Mutations in a minibinder against ribosomal protein uL14

The target was large ribosomal subunit protein uL14 from Haloarcula marismortui.

Target sequence: MEALGADVTQGLEKGSLITCADNTGARELKVISVHGYSGTKNRHPKAGLGDKITVSVTKGTPEMRRQVLEAVVVRQRKPIRRPDGTRVKFEDNAAVIVDENEDPRGTELKGPIAREVAQRFGSVASAATMIV

Starting binder sequence: SKRLTGGPAFLVEVLKRLKVALRSAQNFRIVFGFMLGNIVQYEQDLSEDPDEKQRMLDQISATISDHERFAAAGDIRLIKINLDGEEVEVENN

Predicted complex (target, then binder):
């Protein structure tokens, strides 16, 4: 798996409320835990663009609400810094729900996703309508 | 007078103004709006090295051109260009 091509400042932590950017019926997600963030003692785990997280569905259709699911962060408000010096930021923090194979549960993503996410998660990229 | 509107010919005019302004600018910010209300903002401080600045201008032009075809399809629109704190409003209606 190729590393992210940008310097991503991680700012999402347990309890953060973020947008669900897919068509699964989930509208709002709460971050429960951050995957792979276990090697540093005495720090709160934080997630950023291109990270896999565990979430609960706080708003959405009755079928989706209260489920605990895996998701990939596809947009963040904090700027990312690309190798060419460009800083890119989004208007919201958003994630899309994925299964254990990192395939999107929905069939279409809503709004843009960062190209760094598309590079890491090919199946997510295939469902994206716009990659920036 | 800084407001620009129109179709494909408008985007050519925006690119012309952007290229001229960017020769002297120290910073740019470009804002795109998406059909679902999402905003993406690109911002970059421009190099004083002429060769590196030219590469940056080429990348900026490519970014605008990549998004131009989506704007023509109605999926996104170029909302704002900001050069050294001065905004030029852009509407693709």
């Amino acid at each position: 798996m190729e590393a992210l091509g940008a310097d991503v400042t991680q700012g999402l932590e347990k309890g953060s409320l973020i947008t669900c950017a897919d068509n699964t019926g989930a509208r709002e997600l709460k971050v429960i835990s951050v995957h792979g963030y276990s090697g540093t003692k005495n720090r709160h785990p934080k997630a950023g663009l291109g990270d896999k997280i565990t979430v609960s569905v706080t708003k959405g259709t009755p079928e989706m609400r209260r489920q605990v699911l895996e998701a990939v962060v596809v947009r963040q408000r904090k700027p990312i810094r690309r190798p060419d010096g460009t800083r890119v930021k989004f208007e919201d923090n958003a994630a899309v729900i994925v299964d254990e194979n990192e395939d999107p549960r929905g069939t279409e993503l809503k709004g843009p996703i960062a190209r760094e996410v598309a590079q890491r998660f090919g199946s997510v990229a295939s469902a994206a309508t716009m990659i920036v | 007078s800084k407001r620009l509107t129109g179709g494909p010919a408008f985007l050519v005019e925006v690119l012309k103004r952007l290229k001229v302004a960017l020769r002297s600018a120290q910073n740019f910010r470009i804002v795109f709006g998406f059909m679902l209300g999402n905003i993406v903002q690109y911002e970059q401080d421009l190099s004083e090295d002429p060769d590196e600045k030219q590469r940056m201008l080429d990348q900026i032009s490519a970014t605008i051109s990549d998004h131009e075809r989506f704007a023509a399809a109605g999926d996104i629109r170029l909302i704002k260009i900001n050069l050294d704190g001065e905004e030029v409003e852009v509407e693709n209606n």

All structures and binding effects described here were inferred by computation, and none was observed experimentally.

1. For binding to the target, M56Q was predicted to be highly beneficial. The starting binder could not be placed reliably on uL14, whereas this design could, with Q56 in its second helix just grazing target D84. An amide may suit that acidic neighbour better than methionine, although so slight a contact hardly explained the gain. This design became the parent, the basis for further mutation and comparison.

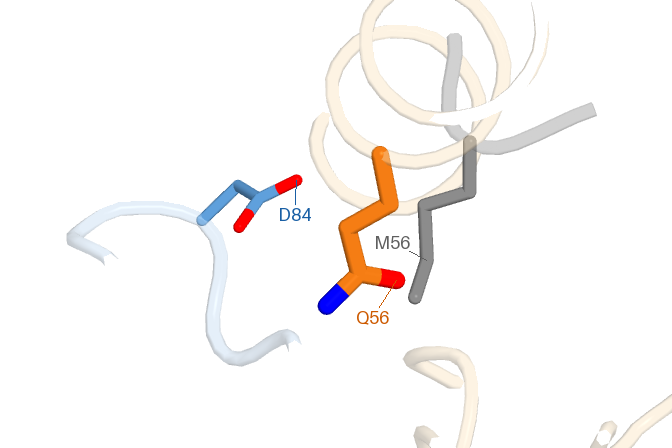
M56Q near target D84, with the old side chain in gray, the new one in orange and the target in blue. Throughout, dashed lines are the polar contacts of just the one model drawn; the description keeps to bonds found in a majority of the models.

2. Predicted affinity for the G37N/Q41W variant fell sharply, and the parent was retained. In the binder's third strand, position 37 still only brushed target E91. W41 kept the backbone hydrogen bond to target K89 and extended its packing to target F90 and E91, but binder Q44 lost its contacts with target D84 and G85. The bulky indole may have shifted the strand, though neither mutation was tested alone.

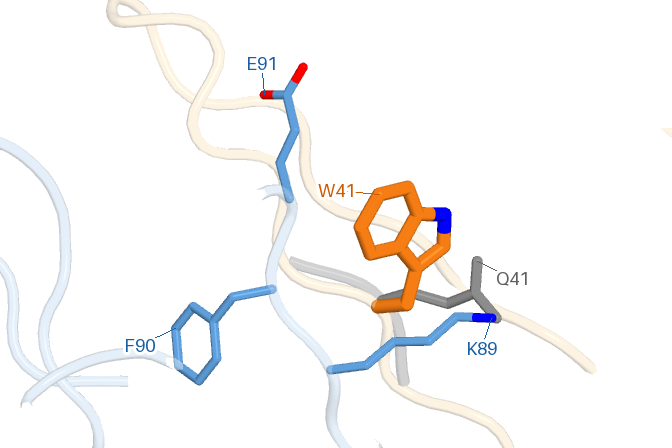
Q41W with target K89, F90 and E91.

3. Under V40Q and T63S, the modelled interface became much weaker, and both mutations were discarded. V40, in the third strand, had rested against target F90, while T63, in the second helix, had scarcely reached target R115. The variant had no dependable binding position. A polar group facing an aromatic surface was a plausible cause, but T63S could have contributed.

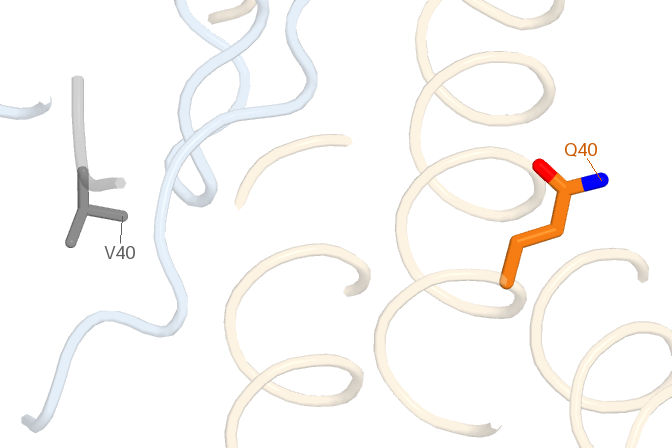
V40Q, with the parent binder superimposed on the variant's pose.

4. The Q44G variant was predicted to bind far better and became the parent. In the third strand, Q44 had hydrogen-bonded to target T86 and the backbone of target D84, and lain against target G85 and T86. Glycine merely skirted target R87, so the contacts did not explain the gain. Removing the side chain may have relieved crowding or freed the backbone to settle against the target strand.

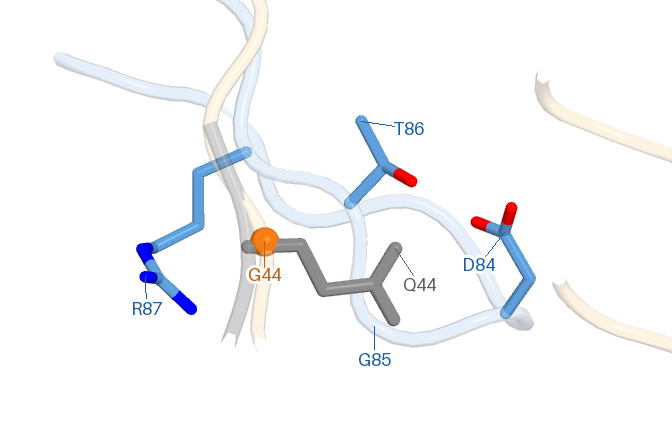
Q44G with target D84, G85, T86 and R87.

5. For N38T, the prediction was no real difference, and the parent stood. N38, in the third strand, had hydrogen-bonded to target E91 and leaned on target P112. Threonine gave up the bond but packed against both target R75 and P112, perhaps an even exchange.

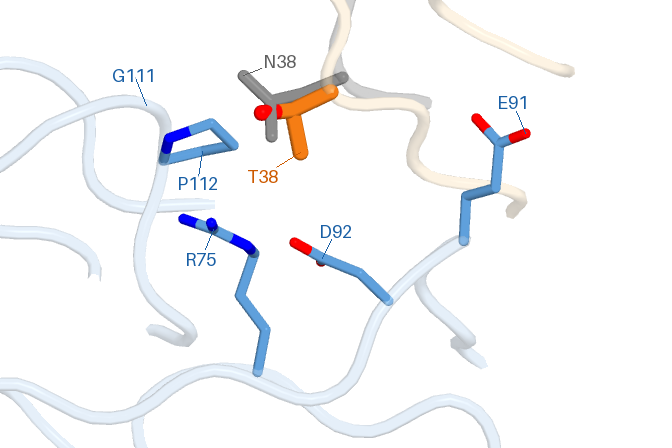
N38T among target R75, E91, D92, G111 and P112.

6. Under I39R and V40D, computed affinity dropped steeply, and the pair was rejected. Binder I39 had paired its backbone with target E91, and binder V40 had contacted target F90, but the variant could not be positioned with confidence. As in design 3, losing the hydrophobic valine was a likely factor, although the arginine may have shared the blame.

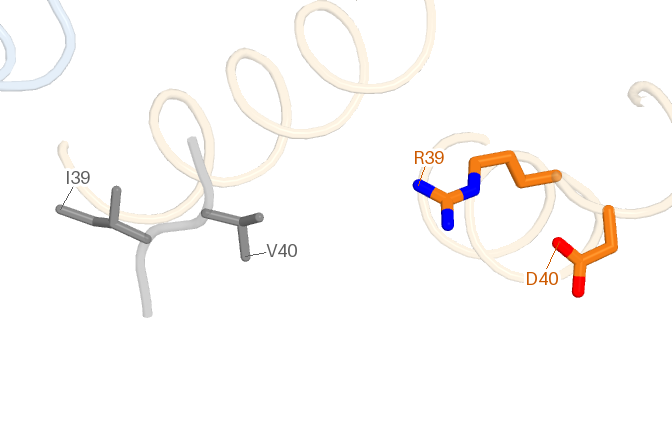
I39R and V40D, with the parent binder overlaid on the variant's pose.

7. For binding to the target, N38H was predicted to be harmful and was not kept. Histidine preserved the hydrogen bond to target E91 and packed against target E91, G111 and P112, yet neighbouring binder I39 lost its backbone pairing with E91. The ring may have been too large for a site that accepted asparagine and threonine.

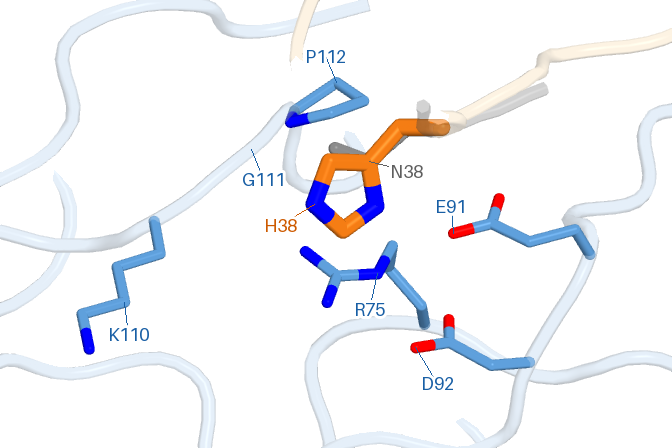
N38H among target R75, E91, D92, K110, G111 and P112.

8. Predicted affinity for the E43Y variant went down, so the parent remained. Tyrosine maintained the third strand's backbone bond to target R87 and lay against target P79, R87 and K89. However, the salt bridges to R87 from both binder E43 and D45 disappeared. Aromatic packing apparently could not replace charge pairing on this basic patch.

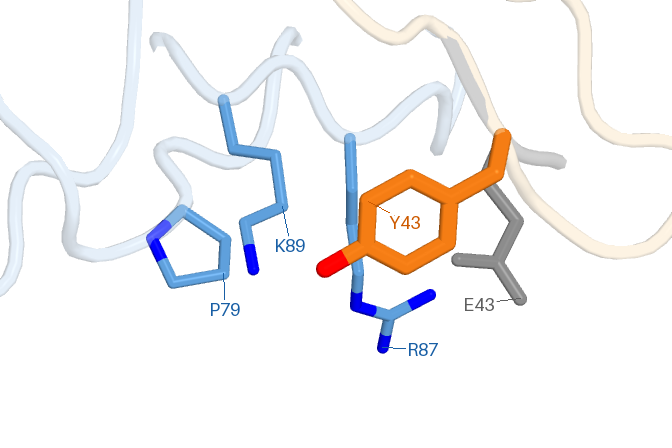
E43Y with target P79, R87 and K89.

9. Under D45Y, the modelled interface became neither stronger nor weaker, and the parent was unchanged. The third-strand aspartate had formed a salt bridge with target R87, whereas tyrosine found no consistent contact. That bridge seemed dispensable, perhaps because binder E43 already supplied a partner for the arginine.

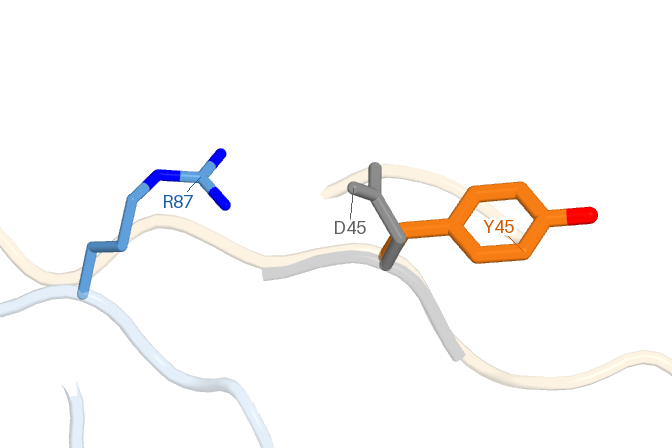
D45Y with target R87.

10. The Q41E variant offered essentially no predicted gain or loss and was set aside. Glutamate kept the backbone bond and packing with target K89 and added a salt bridge to it, while binder I39 lost its backbone pairing with target E91. These changes may have cancelled, or the new bridge may have been worth little in competition with water.

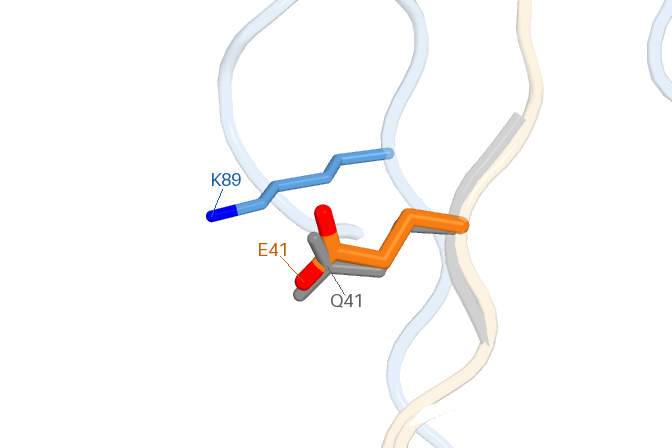
Q41E with target K89.

11. For H67M, the prediction was worse binding, and histidine was retained. Both side chains reached from the second helix to target V132, and the variant even added packing elsewhere, including binder F34 against that same valine. The contacts did not account for the decline.

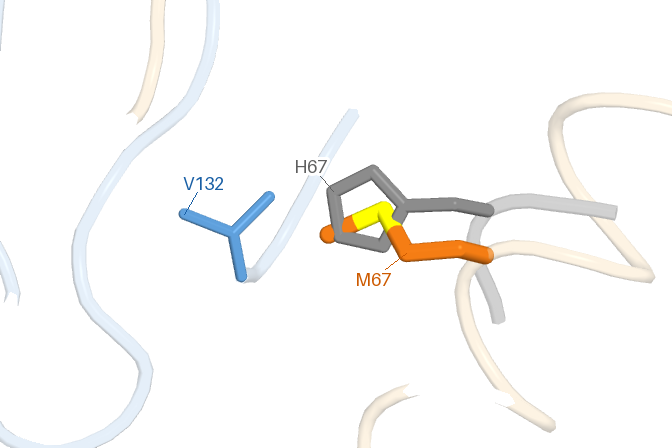
H67M with target V132.

12. Under Q59A, expected affinity held steady, and the parent stayed in place. Alanine touched target D84 from the second helix as glutamine had, suggesting that the longer amide side chain contributed little.

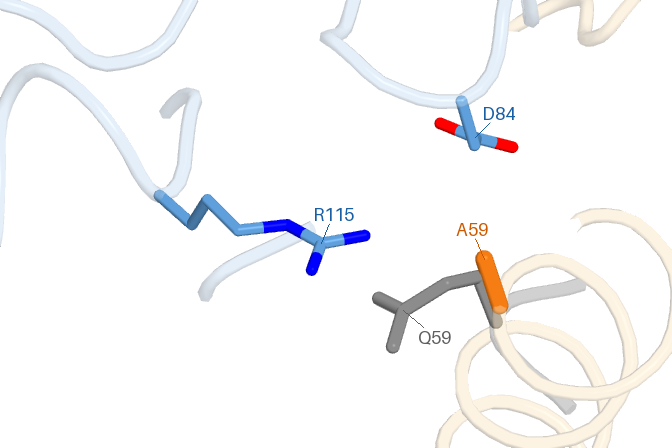
Q59A with target D84 and R115.

13. For binding to the target, G33H together with I39A was predicted to be slightly beneficial, and both were carried forward. H33, in the second strand, came just within reach of target E91, where glycine had made no lasting contact. A39 kept the backbone pairing and packing with E91. Binder N38 and D75 also gained packing against target R75 and M130, respectively. The small advantage could not be assigned to either mutation.

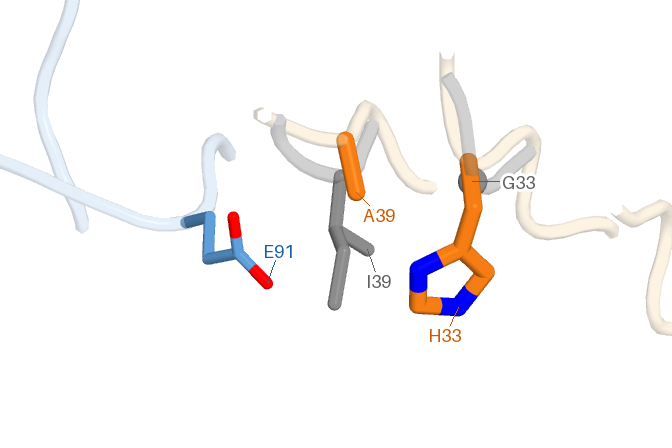
G33H and I39A with target E91.

14. Predicted affinity for the N38V/A39R variant went down greatly, and it was discarded. V38 still lay against target R75 and P112 but could not make asparagine's hydrogen bond to R75. R39 kept its backbone pairing with target E91 and added a salt bridge to it. Lost polarity at position 38 or a long cationic side chain at 39 may have outweighed that bridge, but the two were not separated.

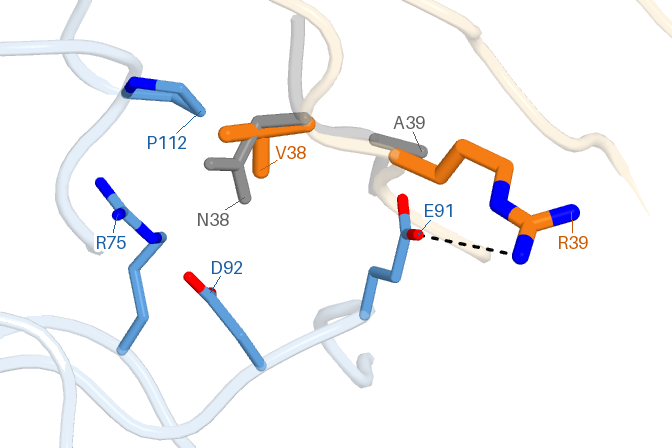
N38V and A39R with target R75, E91, D92 and P112.

15. Under N38T, now in the parent carrying H33 and A39, the modelled interface was again about as strong, and the mutation was not adopted. Threonine stayed against target R75 and P112 and hydrogen-bonded to target D92 in place of R75. This suggested that a small polar residue could use alternative partners here.

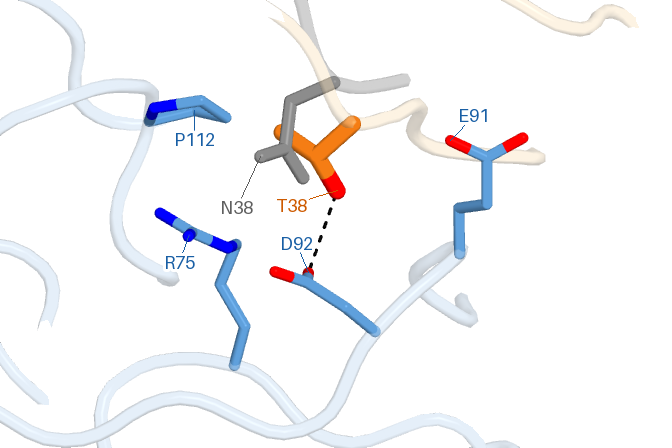
N38T with target R75, E91, D92 and P112.

16. The Q59R variant brought no appreciable change in predicted binding and did not replace the parent. Arginine remained against target D84 but placed its positive charge near target R115. Attraction to one neighbour may have balanced repulsion from the other, or the position may simply have mattered little.

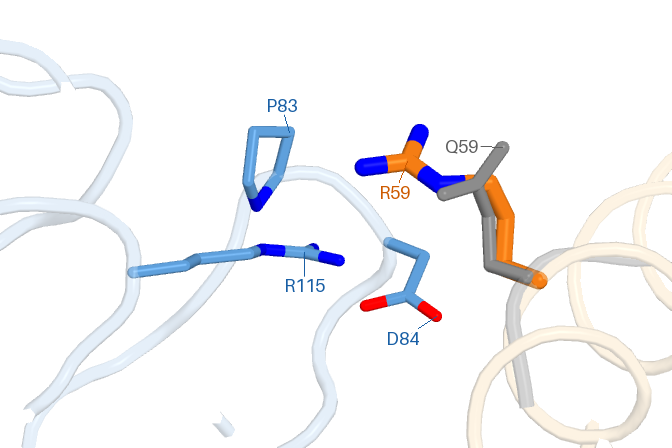
Q59R with target P83, D84 and R115.

17. For D75T, the computed result was no meaningful difference, so aspartate stayed. This binder loop residue had rested on target M130, while threonine made no persistent contact. A carboxylate is a poor match for methionine's nonpolar side chain, so there was probably little to lose.

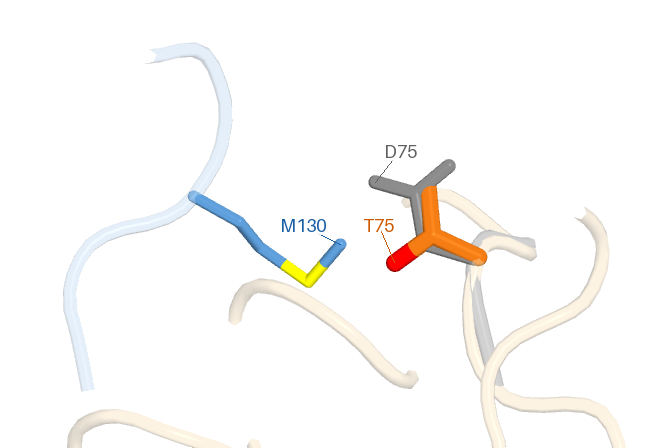
D75T with target M130.

18. Under Q41E and Q59D, predicted affinity held roughly level, and neither was adopted. E41 again formed a salt bridge with target K89, whereas D59 sat against the similarly charged target D84. Attraction and repulsion might have offset each other, but the neutral single mutations at both positions suggested that neither charge mattered much.

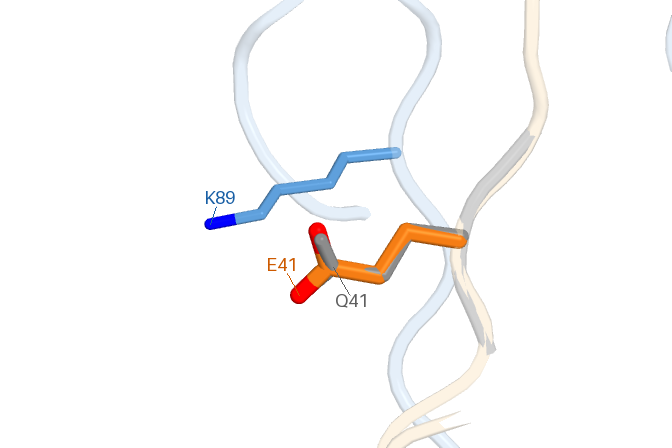
The Q41E mutation of this pair, with target K89.

19. For binding to the target, A39N with F70Y was predicted to be inconsequential, and the parent was kept. N39 added hydrogen bonds to target E91. In the second helix, Y70 stayed on target M130 and traded packing against target V132 for a hydrogen bond to the backbone of target I131. The new bonds may only have repaid the lost packing and the cost of removing polar groups from water.

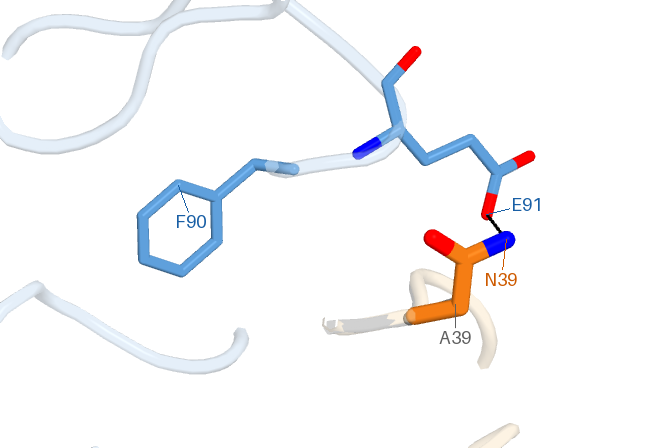
A39N with target F90 and E91.

The best design overall was design 13, which carried G33H, I39A, Q44G and M56Q. It had a confidently modelled interface and was predicted to bind far better than the starting binder.

Final binder sequence: SKRLTGGPAFLVEVLKRLKVALRSAQNFRIVFHFMLGNAVQYEGDLSEDPDEKQRQLDQISATISDHERFAAAGDIRLIKINLDGEEVEVENN

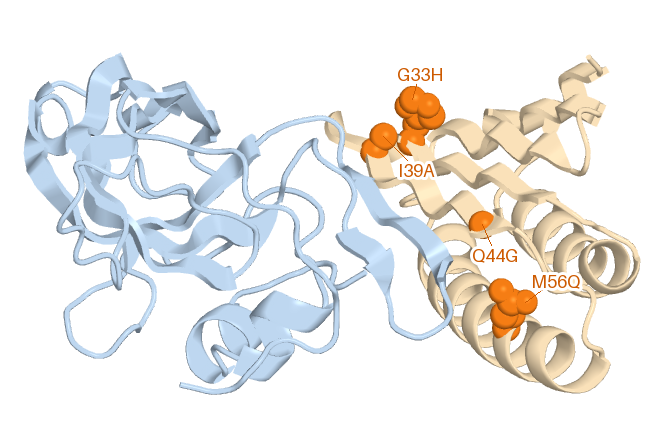
The final complex, with the target in pale blue, the binder in pale orange and the side chains that differ from the start as orange spheres.

The predictions favored a binder whose third strand paired with the target backbone, joining binder positions 39, 41 and 43 to target E91, K89 and R87. Along this strand they favored a small polar residue at 38, glutamate at 43 opposite target R87, and glycine over glutamine at 44. Position 41 accepted glutamine or glutamate. Paired mutations suggested, less firmly, that position 40 needed a hydrophobic side chain against target F90 and that 39 tolerated isoleucine, alanine or asparagine.

In the second helix, the predictions favored glutamine at 56 beside target D84 and histidine at 67 against target V132. Binder F34 and F70 covered the nonpolar surface of target P112, M130 and V132, and binder F28 and Y42 lay against target T86, although none of these aromatic residues was tested alone. Binder positions 45, 59 and 75 tolerated the replacements tried.

The predictions disfavored histidine at 38, tyrosine at 43 and methionine at 56 or 67. Polar residues at 40, arginine at 39, valine at 38 and tryptophan at 41 were also suspect, though each appeared only in double mutations. Extra contacts and salt bridges were an unreliable guide to predicted affinity, and one of the large gains came from removing a side chain altogether.